# Side-chain preferences of a minibinder against spore coat protein Z

An aspartate on a strand, with isoleucine, methionine and proline side chains on the loops nearby, marks the site examined here on spore coat protein Z from Chengkuizengella. All structures and binding effects described below come from computation rather than measurement.

Target sequence: MGHFDRSICNCCVCPMQCVLKQLMEQQITIDFLRTTFGQITIPFTINRIEDFIVFTDQGNIAICQIVALGSIMDAEIKLKPIRKDFTGECVCCEDPMTNLLNSMKKEKISIPSSTITEATIEEVGEGIVLLRDLMTNTGAEFVIGIASTCQLDIVAPPI

Starting minibinder: SELQEAVDHFERQAEEVIRNGGPRKAQVLRRGLRLAEVARKRGDEESAAFVLRVYERVRRSPN

Predicted starting complex, target first:
Amino acid sequence: MGHFDRSICNCCVCPMQCVLKQLMEQQITIDFLRTTFGQITIPFTINRIEDFIVFTDQGNIAICQIVALGSIMDAEIKLKPIRKDFTGECVCCEDPMTNLLNSMKKEKISIPSSTITEATIEEVGEGIVLLRDLMTNTGAEFVIGIASTCQLDIVAPPI
Amino acid sequence: SELQEAVDHFERQAEEVIRNGGPRKAQVLRRGLRLAEVARKRGDEESAAFVLRVYERVRRSPN
């Protein structure tokens, strides 16, 4: 019943929580983080995830604020399949960006607002793009990256 | 610097494993090797050497 169902997640928050749980289970330290509003201390480890909050050894993060993250460690991430029903509140924001990125699999992109100058799109799922060999404007390199397709604002050619 | 912050964090993870054990030992060891490689690629041989010494302490710790 949709009127009072508080269990329905919004667009990208559930997919990001799913990815974060996989990273936590693999004990991956997060070395790169971009949020919508600020900076938190990196690197951090994930201690637990509860009710769309990730609890870390460096502070707690609202999952809905996470734009992109990355690690110098590789991880095996399984993504939920891209939605095909085009219904709900995500249709005008998440779905277009997800579909654009899916059309660019294996290509290199930049995400300037997240200071990412180059990354290869490895896989795209519901609300999430998995990035490989991510590089930032400071020259820092990360083996993997995860970005929220709801929160990405600009996808451009590599810089 | 970002590298120094990563080295400091790694040392704290390592000290936790050495003191308390736990399931993180294998991942801490892998991170140590990767972090030493990152340090070397940036020309920071002192950080790489330090990370490897801490790595060895973790490797030898009881589990």

The binder initially meets the target through two helices. From helix 1, His9 and Gln13 reach target Pro43, Phe44, Asp57 and Thr29. From helix 2, Arg31 pairs with the target's aspartate, Asp31, while binder Arg34, Leu35 and Val38 gather around target Ile72. Every edit is made to the binder, and each variant is compared with the baseline, the best design so far.

## 1. Gln27Val and Arg34Leu

The Gln27Val/Arg34Leu variant is predicted to lose much of its affinity. In the baseline, binder Gln27 hydrogen-bonds to the backbone of target Gln26, and binder Arg34 to that of target Ile72. Neither aliphatic replacement can make such a bond, a possible reason why the variant has no reliable placement.

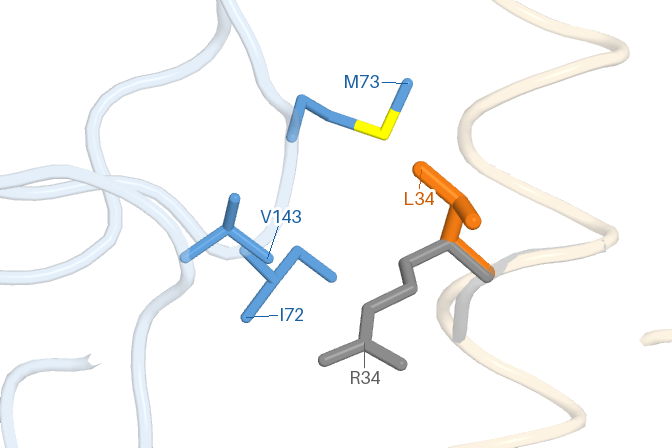
Arg34Leu is overlaid on the baseline pose, with the old side chain gray, the new one orange, and target Ile72, Met73 and Val143 blue. In every panel, a dashed line is a polar contact in that particular model; only those that persist from model to model count as bonds in the text.

## 2. Arg31Lys and Leu35Trp

In silico, Arg31Lys with Leu35Trp should sharply lower affinity for the target. Besides its salt bridge, binder Arg31 lies against target Thr29, Ile72 and Met73. Lysine keeps the charge but lacks the flat guanidinium group, and tryptophan may crowd target Ile72 where leucine fits. The variant's pose is too uncertain to confirm either explanation.

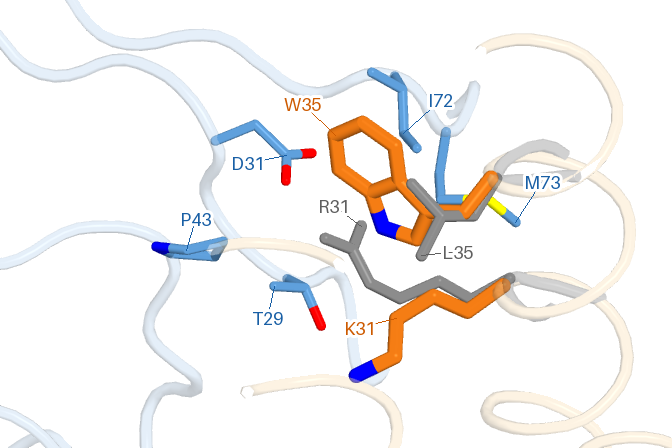
Arg31Lys and Leu35Trp are superimposed on the baseline pose beside target Thr29, Asp31, Ile72 and Met73.

## 3. Arg30Lys and Arg31Asn

Arg30Lys with Arg31Asn makes predicted binding far weaker. Binder Arg30 only grazes target Met73, whereas binder Arg31 occupies the middle of the interface. No dependable complex emerges, plausibly because a short, neutral asparagine cannot replace the salt bridge to target Asp31.

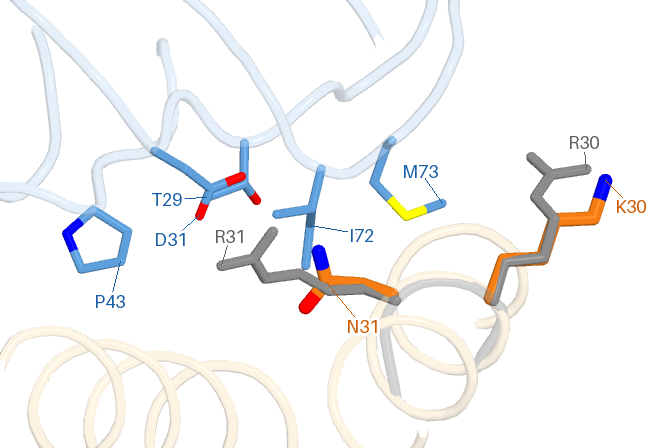
Arg31Asn and Arg30Lys are placed on the baseline pose near target Asp31, Ile72 and Met73.

## 4. Arg24Glu and Arg30Gly

The Arg24Glu/Arg30Gly variant's computed affinity probably sinks far below the baseline. Binder Arg24, early in helix 2, hydrogen-bonds to target Asn47 before the edit. Glutamate reverses its charge and shortens its reach, while glycine may loosen the same helix. Either could explain why the variant finds no clear position on the target.

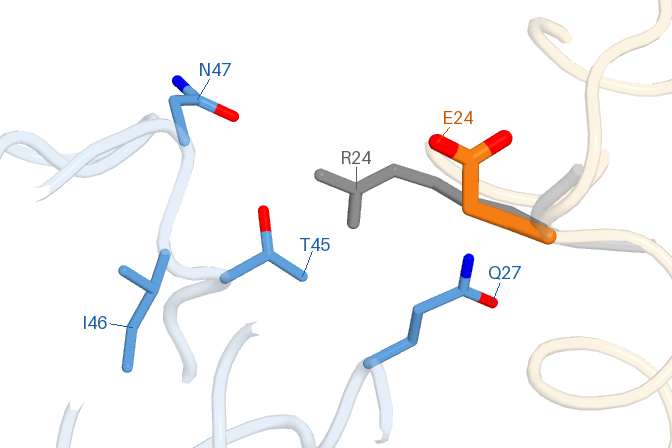
Arg24Glu is overlaid on the baseline pose with target Gln27, Thr45 and Asn47.

## 5. Gln13Asn and Arg31Phe

The Gln13Asn/Arg31Phe variant loses a great deal of predicted affinity, and its bound arrangement is unresolved. Asparagine may be too short to keep the hydrogen bond from binder position 13 to target Thr29. Phenylalanine could suit the nonpolar target Ile72 and Met73, but offers target Asp31 no countercharge.

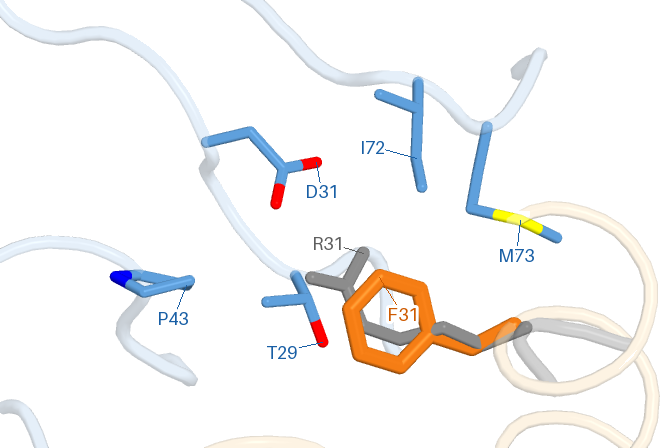
Arg31Phe is superimposed on the baseline pose among target Thr29, Asp31, Ile72 and Met73.

## 6. His9Glu and Arg30Gln

In silico, His9Glu with Arg30Gln should greatly lower affinity. Binder His9 rests its ring on target Pro43 and Phe44 and hydrogen-bonds to target Asp57. Glutamate removes the ring and would bring like charges together, which seems more disruptive than changing the glancing contact between binder Arg30 and target Met73. The variant yields no trustworthy pose in which to check this.

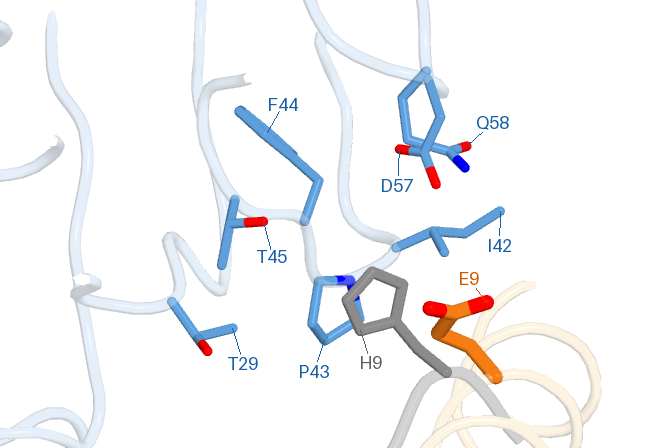
His9Glu is shown with target Pro43, Phe44 and Asp57.

## 7. Lys25Ile and Ala48Phe

Lys25Ile with Ala48Phe makes modelled binding much weaker and leaves the binder's placement uncertain. Neither binder Lys25 in helix 2 nor binder Ala48 in helix 3 has a consistent partner on the target, so the contacts do not explain the result. An effect on the binder's own fold is possible.

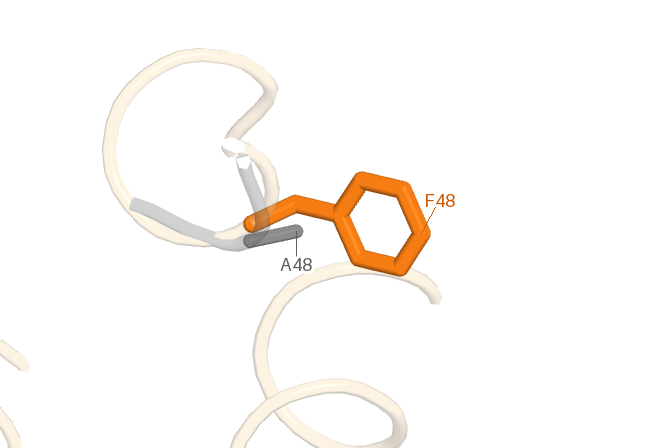
Ala48Phe is overlaid on the baseline pose, with no target residue near enough to draw.

## 8. Arg12Lys and Arg24Glu

The Arg12Lys/Arg24Glu variant's predicted affinity probably falls far below the baseline. The edit at binder position 12 is conservative and affects only a faint contact with target Gln58. Suspicion therefore rests on the glutamate, which again replaces the hydrogen-bond partner of target Asn47 in a variant that cannot be placed reliably.

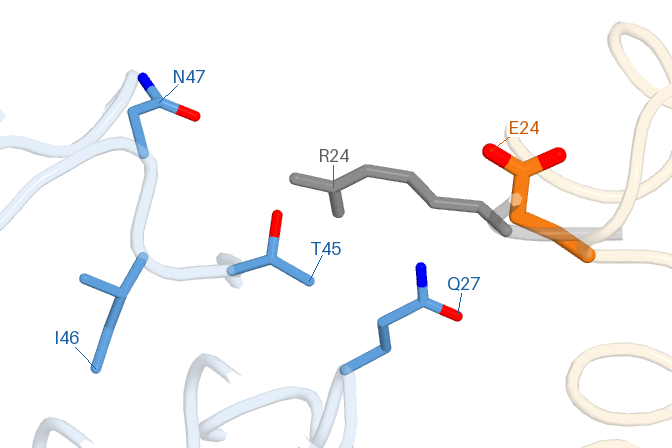
Arg24Glu is shown beside target Gln27, Thr45 and Asn47.

## 9. Ala6Ser and Arg30Leu

The Ala6Ser/Arg30Leu variant is expected to lose affinity heavily, so the starting design remains the baseline. Binder Ala6 and Arg30 merely brush target Pro43 and Met73, respectively. Such light contacts do not account for the loss of a well-defined complex, although serine's lower helix propensity might contribute.

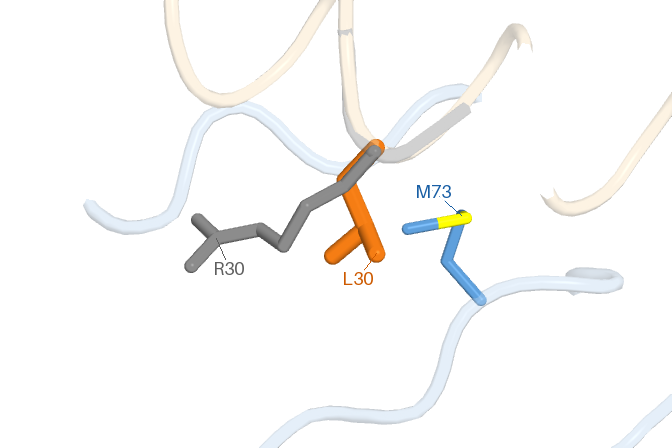
Arg30Leu is placed on the baseline pose next to target Met73.

## 10. Glu5Asn and Arg24Ile

In silico, Glu5Asn with Arg24Ile should raise affinity for the target. In helix 1, binder Asn5 settles against target Ile42, which glutamate hardly reaches. Binder Ile24 gives up the hydrogen bond to target Asn47 and leans on target Gln27, while binder Glu2 gains contact with target Thr41. Closer packing may explain the gain, though the edits cannot be credited separately. Both enter the baseline.

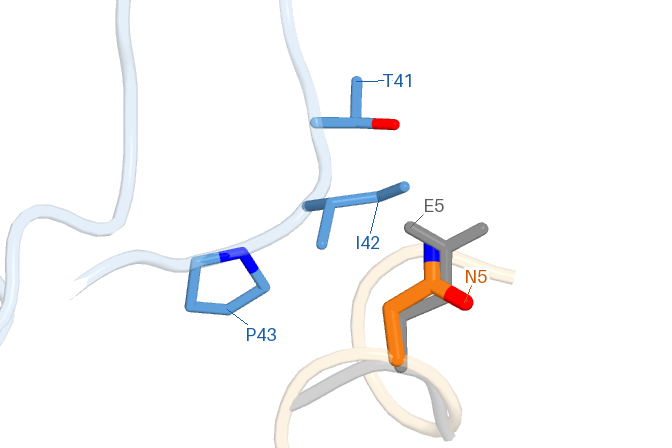
Glu5Asn is shown with target Thr41, Ile42 and Pro43.

## 11. Ala6Trp and Arg30Lys

Ala6Trp with Arg30Lys makes predicted binding stronger. Where alanine scarcely meets target Pro43, binder Trp6 spreads across target Asp31, Pro43, Ile72 and Phe142. Binder Lys30 makes less contact with target Met73 than the baseline's arginine does, and binder Glu2 no longer lies against target Thr41. The large indole ring, covering a mostly nonpolar surface, is the likelier source of the gain, but it is not tested alone. Both edits are carried forward.

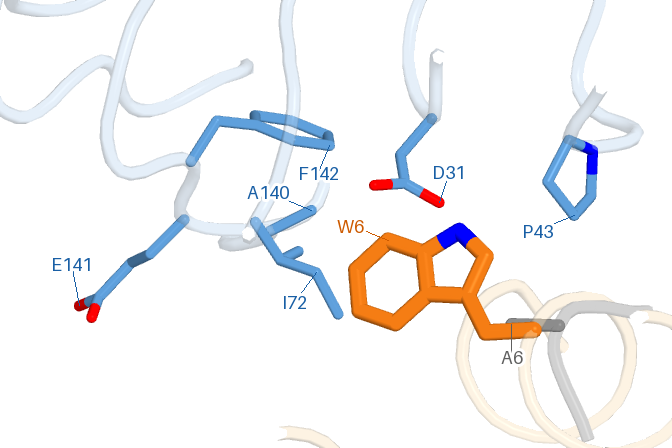
Ala6Trp is shown among target Asp31, Pro43, Ile72 and Phe142.

## 12. Glu2His and Asn5Asp

The Glu2His/Asn5Asp variant's modelled affinity probably sinks below the baseline. Binder Glu2 hydrogen-bonds to target Thr138, and histidine exchanges this bond for packing against target Thr41 and Thr138. Binder position 5 stays in light contact with target Ile42 and Pro43 but becomes negative again. The lost bond or the new charge beside nonpolar residues may be responsible, and neither edit is kept.

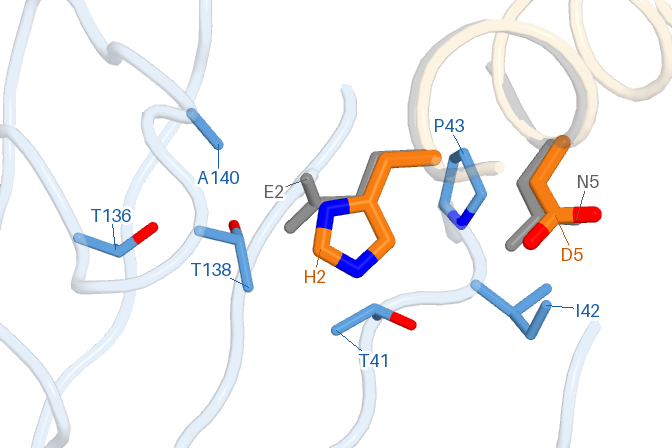
Glu2His and Asn5Asp are shown near target Thr41, Ile42, Pro43 and Thr138.

## 13. Arg12Glu and Ile24Arg

The Arg12Glu/Ile24Arg variant gains predicted affinity. The restored binder Arg24 lies against target Thr45 as well as target Gln27, extending the contact that isoleucine makes. Binder position 12 only skims target Gln58 with either charge, so the contacts reveal little about its role. Both edits join the baseline. The result suggests that the gain in variant 10 need not have come from removing arginine.

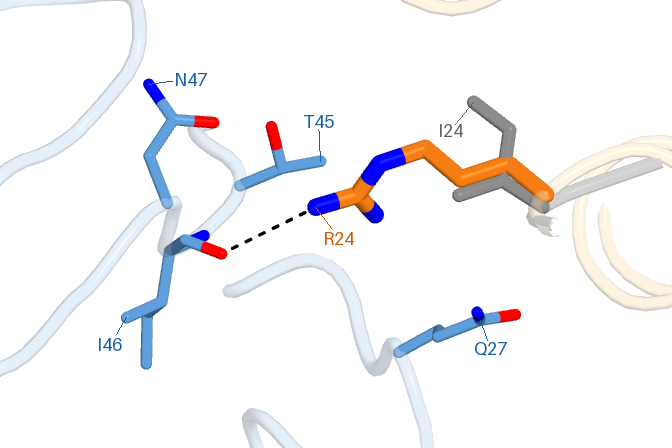
Ile24Arg is shown with target Gln27, Thr45 and Asn47.

## 14. Gln27Phe and Leu35Ile

In silico, Gln27Phe with Leu35Ile should lower affinity. Binder Gln27 rests on the target's own Gln27, and phenylalanine extends this contact to target Ile28, Thr29 and Met73. Binder position 35 remains at the fringe of target Ile72, and binder Asn5 gains contact with target Pro43. The added packing does not explain a loss, which may instead reflect the covering of polar groups or a β-branched residue in the helix. The baseline is unchanged.

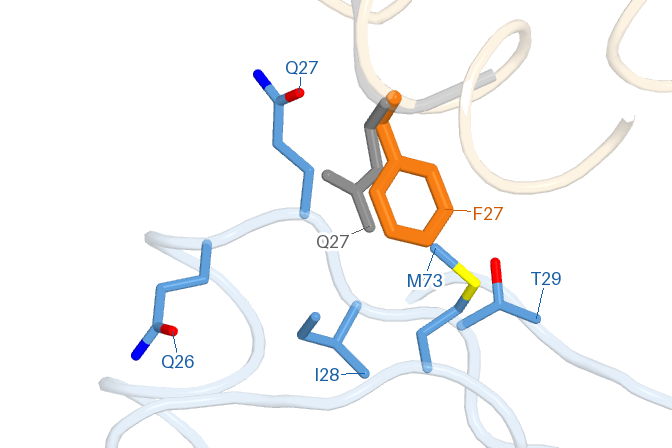
Gln27Phe is shown beside target Gln27, Ile28, Thr29 and Met73.

## 15. Gln13Arg and Arg24Leu

Gln13Arg with Arg24Leu makes computed binding weaker. Binder Gln13 now hydrogen-bonds to target Asp57, and arginine turns this into a salt bridge. Binder Gln27 also gains a hydrogen bond to the backbone of target Gln27. Binder Leu24, however, keeps contact with target Gln27 while losing target Thr45. The new polar interactions, which carry a desolvation cost, may not repay that loss. Both edits are set aside.

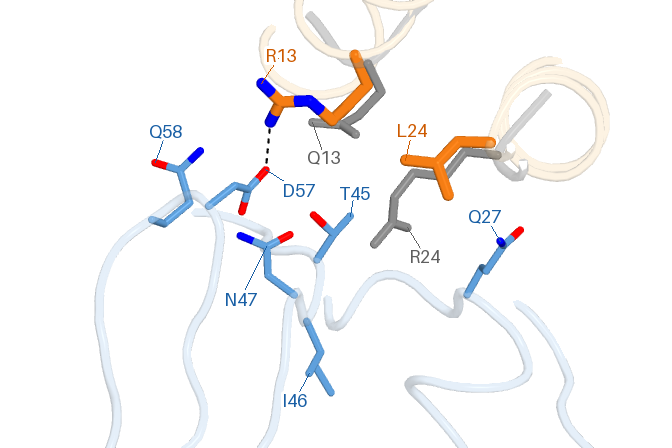
Arg24Leu and Gln13Arg are shown with target Gln27, Thr45 and Asp57.

## 16. Arg24Ala and Leu35Tyr

The Arg24Ala/Leu35Tyr variant's predicted affinity probably drops far below the baseline. Binder Tyr35 hydrogen-bonds to target Asp31 and sits more firmly on target Ile72, and binder Asn5 and Arg31 gain hydrogen bonds to target Thr41 and Thr29, respectively. Against this, binder Ala24 loses target Thr45 and hardly reaches target Gln27, while binder Arg34 comes away from target Met73. The lost packing appears to outweigh the added bonds, and the baseline stands.

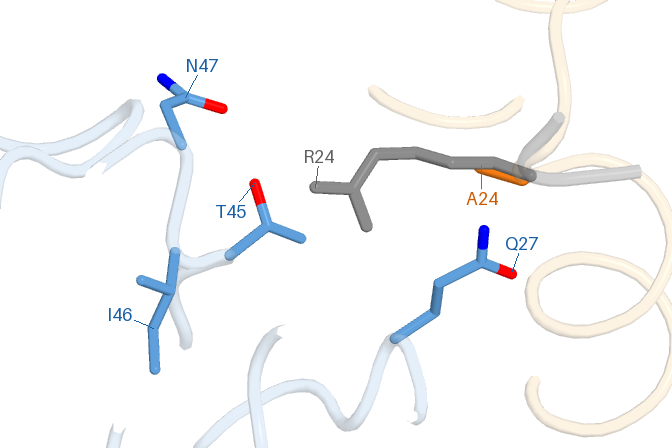
Arg24Ala is shown near target Gln27, Thr45 and Asn47.

## 17. His9Tyr and Gln27Arg

The His9Tyr/Gln27Arg variant is predicted to lose much of its affinity. Binder Tyr9 retains histidine's partners, adds contact with target Thr29 and hydrogen-bonds to target Thr45. Binder Arg27 stays against target Gln27 and bonds to the backbone of target Gln26, while binder Glu2 regains target Thr41. Binder Arg24, however, loses target Thr45. Tyrosine may compete for that residue, though the contacts poorly explain so large a decline. Neither edit is retained.

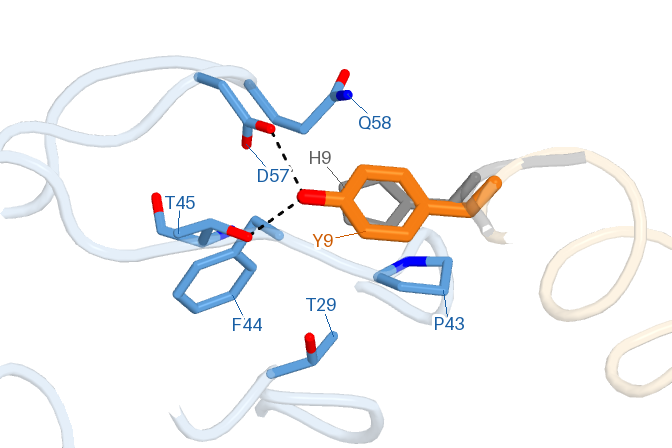
His9Tyr is shown among target Thr29, Pro43, Phe44, Thr45 and Asp57.

## 18. Lys30Phe and Arg34Ile

In silico, Lys30Phe with Arg34Ile should lower affinity sharply, leaving no credible bound arrangement. Binder Lys30 is peripheral, but binder Arg34 lies along target Ile72 and Met73 and hydrogen-bonds to the backbone of the former. As with leucine in variant 1, a purely nonpolar side chain may be unable to replace both roles, although the phenylalanine could also contribute. The edits are not kept.

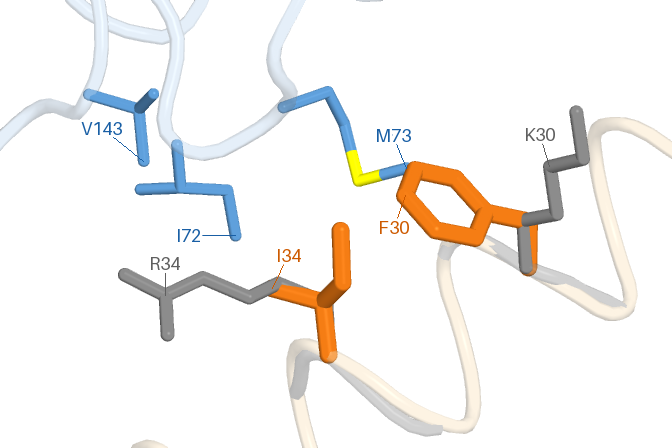
Arg34Ile and Lys30Phe are overlaid on the baseline pose beside target Ile72, Met73 and Val143.

## What the predictions favor

The best design overall is variant 13, whose predicted binding is far stronger than that of the start. It carries Glu5Asn, Ala6Trp, Arg12Glu and Arg30Lys, with arginine restored at binder position 24.

Final sequence: SELQNWVDHFEEQAEEVIRNGGPRKAQVLKRGLRLAEVARKRGDEESAAFVLRVYERVRRSPN

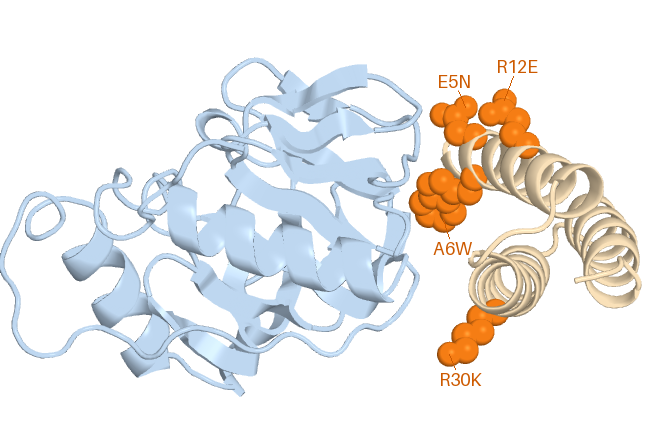
The whole final complex is shown with the target pale blue, the binder pale orange and the side chains that differ from the start as orange spheres.

The final interface is modelled with confidence, but because edits come in pairs, preferences at single positions remain inferences. On binder helix 1, the predictions favor a large aromatic residue at position 6, spanning target Asp31, Pro43, Ile72 and Phe142. They favor histidine at 9 against target Pro43 and Phe44, sharing target Asp57 with a glutamine at binder position 13. Near the binder's N terminus, they prefer glutamate at 2 for target Thr138 and a neutral amide at 5 beside target Ile42.

On binder helix 2, they favor long side chains with polar ends. Binder Arg31 pairs with target Asp31 and binder Arg34 bonds to the target backbone, while both cover target Ile72 and Met73. Binder Arg24 reaches target Gln27 and Thr45, with binder Gln27 alongside.

The predictions disfavor replacing binder Arg31 or Arg34, placing glutamate at binder position 9 or 24, shortening 24 to alanine, and introducing bulkier aromatics at 9, 27 or 35. Across the series, they favor extending onto the surface beside target Phe142 while preserving the existing histidine and arginine contacts.